The target was a lipoprotein from Paracoccaceae, and the binder a nanobody, with residues numbered sequentially along each chain. All structures and binding outcomes were computed in silico, not measured.

Target sequence: MPRNITLALLPVLALAACGTPQEQCISRNTSEYRVVSNLLAEVEGNLARGYAWEEREVTRTEWDDCRAVVRNRKGEPVMVSRPCLRNVADTQRYRVPIDPAAEARKRDNLIARRAALAPTANAAIAACKTAYPETKK

Starting nanobody: QVQLVESGGGLVRTGGSLRLSCAASGSTSILFLMKWYRQAPGLQREWIATILIDGGTDYASSVEGRFTGSRENEETVYLYLNNLEPEDTAVYYCEVTEALTGSTYWGQGTQVTVSS

The starting design lay across a largely helical surface. In CDR1, I30, L31 and L33 packed against target I26, T30, R34, A41 and I125. In CDR2, L52 and I53 met target N38 and R34, while framework W47 covered target G45 and A48. From CDR3, A99 and L100 reached target Y33 and N122. Binder K35, D54, D58 and E64 formed salt bridges with target E44, R34, R49 and R93, respectively. This design was the first parent, the running best against which mutations were compared.

## Design 1

I30F, L33I and L100M together weakened the modelled interaction. F30 left target I26 and only grazed I125, I33 moved from target A41 to S37, and M100 added target A118 to its N122 contact. The lost CDR1 packing may have outweighed that gain. The parent was kept.

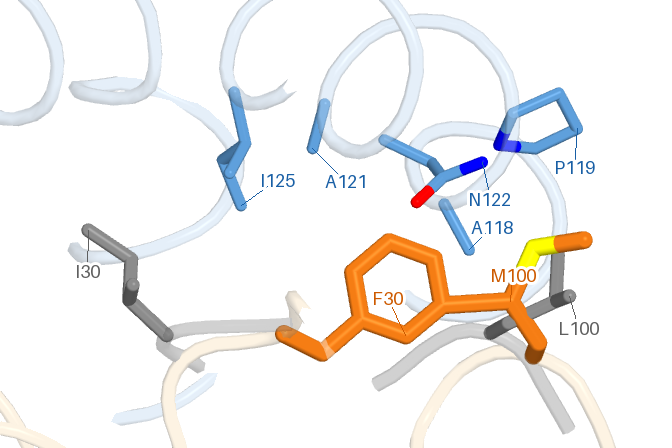
I30F and L100M near target A118, N122 and I125, with the old binder overlaid on the new pose, old side chains gray, new ones orange and target residues blue. Each close-up shows one of several predicted models, with close polar atoms joined by dashes; the text goes by what most predictions agree on, which may be fewer bonds.

## Design 2

With L52Y and D58L, the nanobody was a far poorer predicted binder and was set aside. It could not be placed reliably on the target. L52 had packed against target N38, and D58 had paired with target R49, a salt bridge that leucine cannot form.

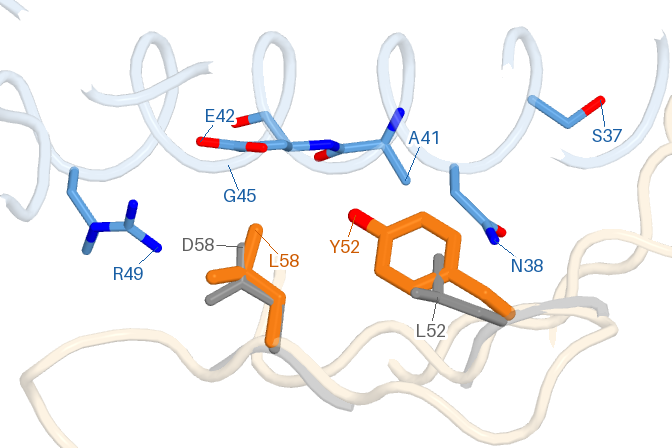
L52Y and D58L overlaid on the parent's pose, near target N38, E42 and R49.

## Design 3

D54A, T97I and L100R made the modelled interaction much weaker and were dropped. No dependable pose emerged. They removed the acid paired with target R34, altered a marginal contact with target R114, and put a charge where leucine had packed against target N122. Their effects could not be separated.

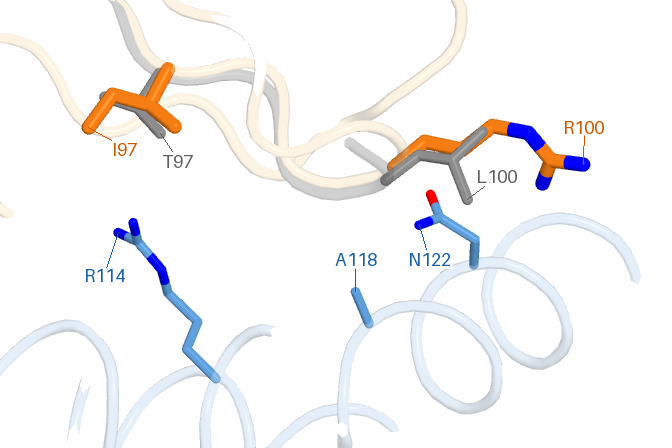
L100R and T97I overlaid on the parent's pose, near target R114, A118 and N122.

## Design 4

E98D left predicted binding essentially unchanged, and the parent stayed. Neither acid made steady contact with the target, which probably explains why shortening this CDR3 side chain mattered little.

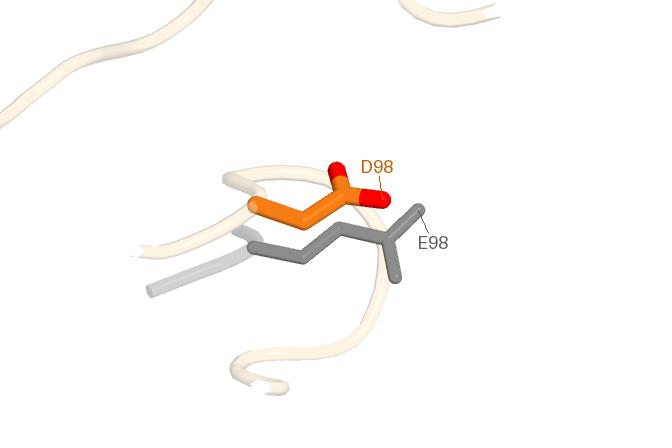
E98D, with no target residue close enough to be drawn.

## Design 5

The design carrying K35G and Y59T was expected to be a much weaker binder and was discarded. Its placement was uncertain. Glycine removed the salt bridge to target E44, a plausible cause, although Y59, whose backbone had hydrogen-bonded to target R49, changed too.

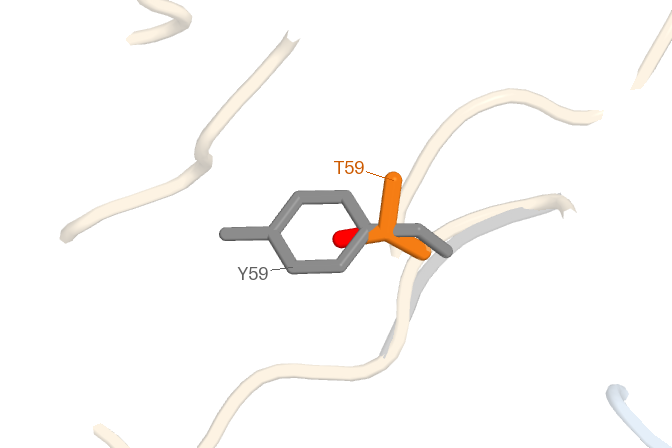
Y59T overlaid on the parent's pose, with no target residue close enough to be drawn.

## Design 6

L52Y alone gave a far poorer predicted binder and was not retained. The model found no convincing pose, so this mutation could have accounted for the outcome of design 2. Where leucine had packed against target N38, there may have been no room or partner for tyrosine's hydroxyl.

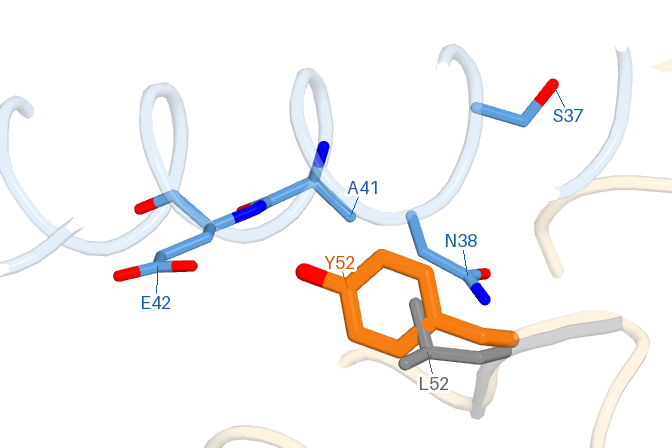
L52Y overlaid on the parent's pose, near target S37, N38, A41 and E42.

## Design 7

L33I with Y59D strengthened the modelled interaction, and this design became the parent. I33 still packed against target A41. D59 kept the backbone hydrogen bond to target R49 and gained a salt bridge with target R93, which binder E64 gave up. Binder L52 and S61 also picked up target E42 and Y51. An acid plausibly suited this arginine-rich patch, but neither mutation was tested alone.

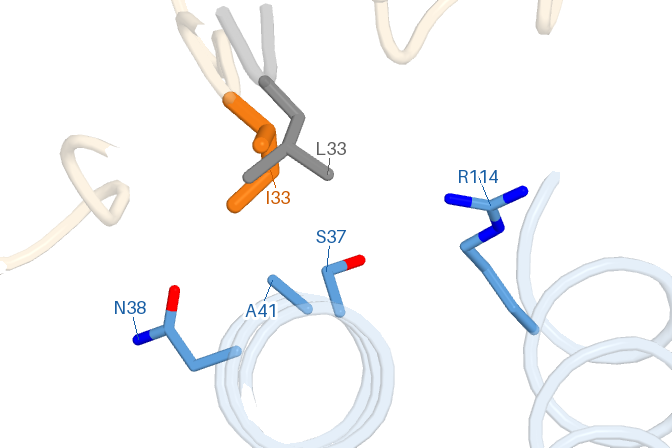
L33I near target S37, N38, A41 and R114.

## Design 8

After D58K, the modelled interaction was far weaker, so the parent stood. No reliable pose remained. The charge reversal removed the salt bridge to target R49 and probably replaced attraction with repulsion.

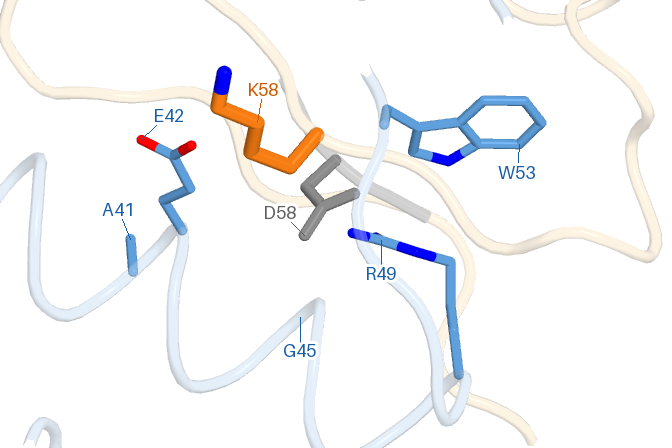
D58K near target E42, G45, R49 and W53.

## Design 9

I30V, D59E and T101V yielded about as good a predicted binder as the parent, which was kept. The smaller V30 lost target E23 and I26, while E59 lost the bridge to target R93 and only brushed R49. Position 101 stayed clear of the target. Binder I33 gained target N38, but the contacts did not explain why the losses cost so little.

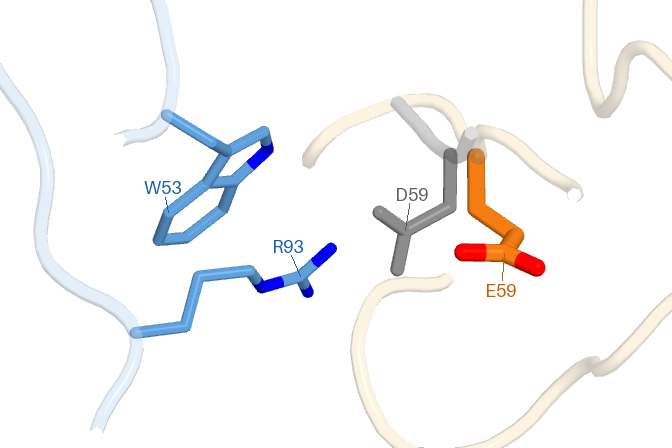
D59E near target W53 and R93.

## Design 10

Combining T50I, D54L and D58F produced a much poorer predicted binder that was not pursued. It had no trustworthy pose. In the parent, T50 and D54 only grazed target A41 and N38, so losing D58's salt bridge to target R49 was the likeliest cause, consistent with design 8.

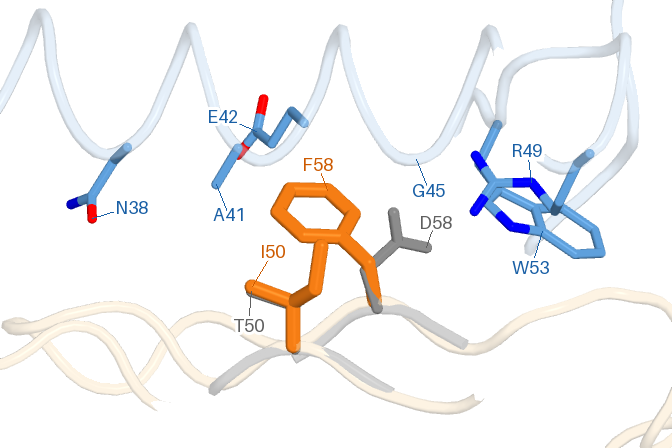
D58F and T50I overlaid on the parent's pose, near target A41, G45 and R49.

## Design 11

L31F, L52S and D54A greatly weakened the modelled interaction and were abandoned. The pose was unresolved. L31 had nestled among target I26, T30, R34 and I125, where a ring may have been too bulky. Serine offered less packing surface than L52 had given target N38 and E42, whereas D54 had hardly touched the target.

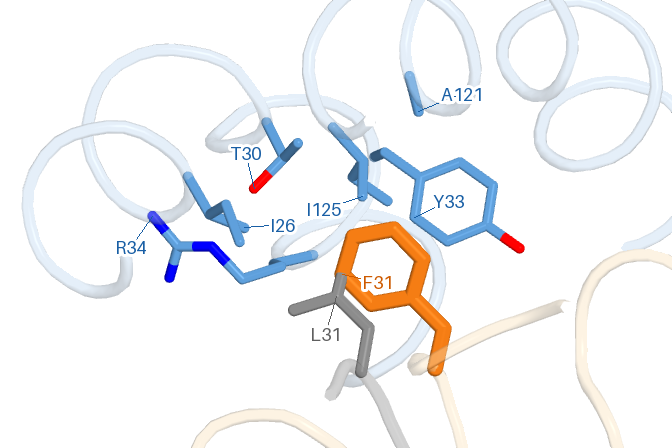
L31F near target I26, T30, Y33, R34 and I125.

## Design 12

With S29L, the nanobody was expected to be a stronger binder, and it became the parent. S29 had lightly touched target I125 and K129, yet L29 made no steady contact. Elsewhere, binder I33, A99 and L100 gained target S37, R114 and A118, respectively, while other contacts lapsed, including binder T28's backbone hydrogen bond to target K129. The benefit may have been indirect, through the shape of CDR1.

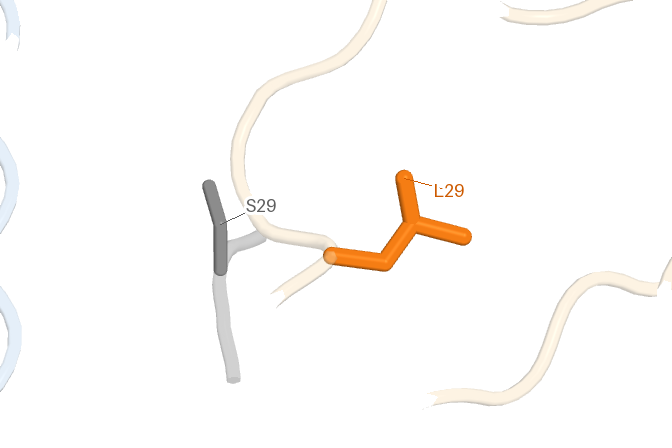
S29L, with the old binder overlaid on the new pose and no target residue close enough to be drawn.

## Design 13

L52F, D54G and T97E gave a better predicted binder, and all were carried forward. F52 extended leucine's contact with target N38 to A41 and E42, and E97, replacing a threonine with no steady contact, formed a salt bridge with target R114. These gains apparently outweighed the loss of D54's bridge to target R34, present in this parent. The contrast with L52Y pointed to the hydroxyl rather than the ring as the earlier problem, although other residues also differed.

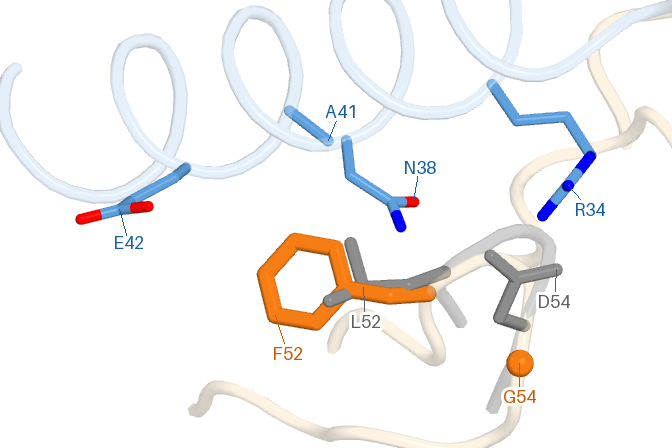
L52F and D54G near target R34, N38, A41 and E42.

## Design 14

I33N made little difference to the modelled interaction and was not adopted. Isoleucine had packed against target S37, N38 and A41, whereas asparagine kept A41 and hydrogen-bonded to the S37 backbone. The pose shifted, bringing binder E97 near the like-charged target E44. Gains and losses appeared to cancel.

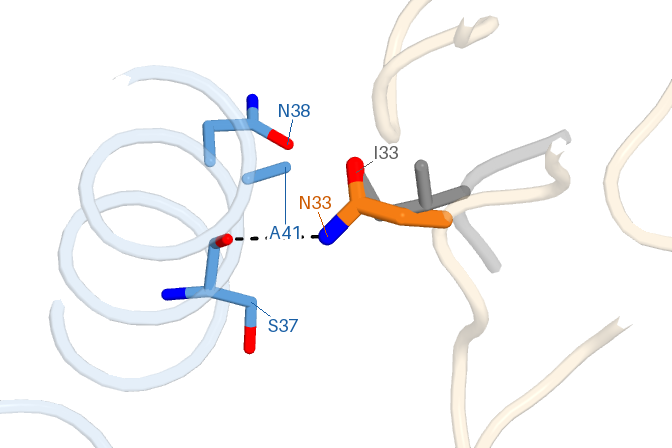
I33N near target S37, N38 and A41.

## Design 15

Predicted binding fell sharply with L31S, I53P and L100A, leaving the parent in place. S31 kept target R34 but lost T30, Y33 and I125. P53 lost target R34 and the backbone hydrogen bond to N38, and A100 retained target I125 but not N122. Shrinking these hydrophobic side chains together probably removed too much packing.

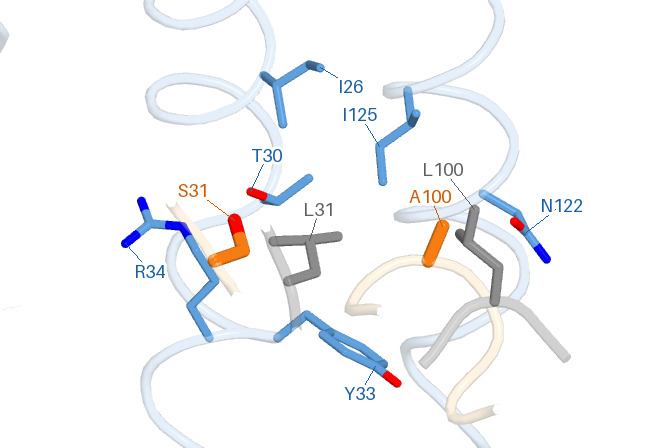
L31S and L100A near target T30, Y33, R34, N122 and I125.

## Design 16

I53R resulted in a far poorer predicted binder and was not kept. Isoleucine had packed against target R34 and hydrogen-bonded through its backbone to N38. Arginine held neither contact, possibly because R34 repelled it, and binder F52 also lost target E42.

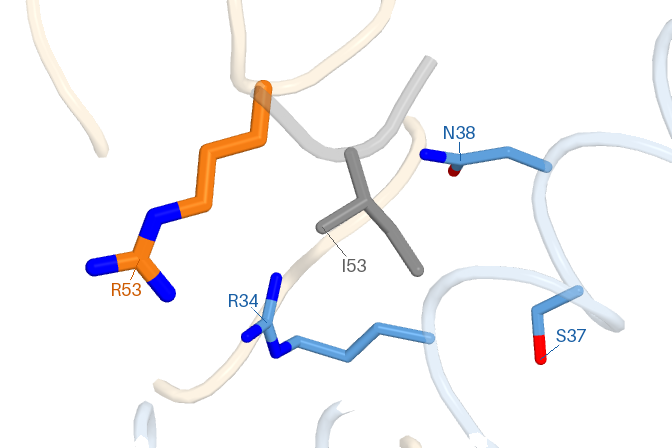
I53R near target R34, S37 and N38.

## Overall best design

Design 13 was the best, carrying S29L, L33I, L52F, D54G, Y59D and T97E. It was expected to be a far stronger binder than the start, and its interface was modelled with confidence.

Final sequence: QVQLVESGGGLVRTGGSLRLSCAASGSTLILFIMKWYRQAPGLQREWIATIFIGGGTDDASSVEGRFTGSRENEETVYLYLNNLEPEDTAVYYCEVEEALTGSTYWGQGTQVTVSS

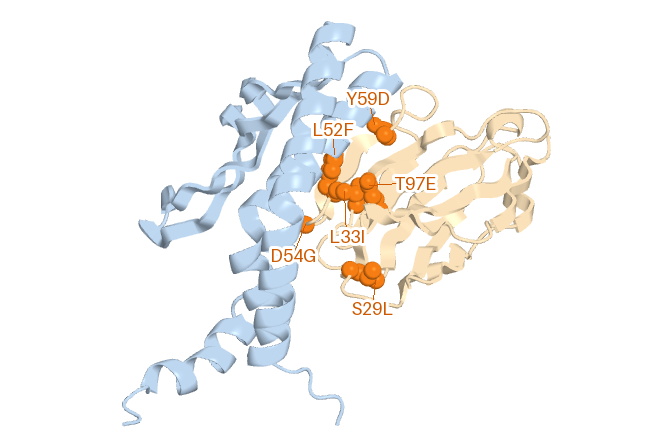
The final complex, with the target pale blue, the binder pale orange and side chains that differ from the start as orange spheres.

## What the target wants from a binder

The predictions favored hydrophobic packing along the target's helices: binder L31 against T30, Y33, R34 and I125, F52 against N38, A41 and E42, I53 against R34, and L100 against N122 and I125. Binder W47 covered target G45 and A48 but was never varied. Position 33 accepted isoleucine or asparagine, and leucine at 29 helped without steady contact.

Around this core, they favored complementary charges: binder D58 with target R49, K35 with target E44, E97 with target R114, and E64 with target R95. Binder D59 also met target R49 through its backbone. Support was clearest for D58, since every design that replaced it fared far worse, while the acid at 54 was dispensable in the best design.

The changes to avoid were positive charge at binder positions 53 or 58, tyrosine at 52, and shrinking the side chains at 31, 53 and 100 together.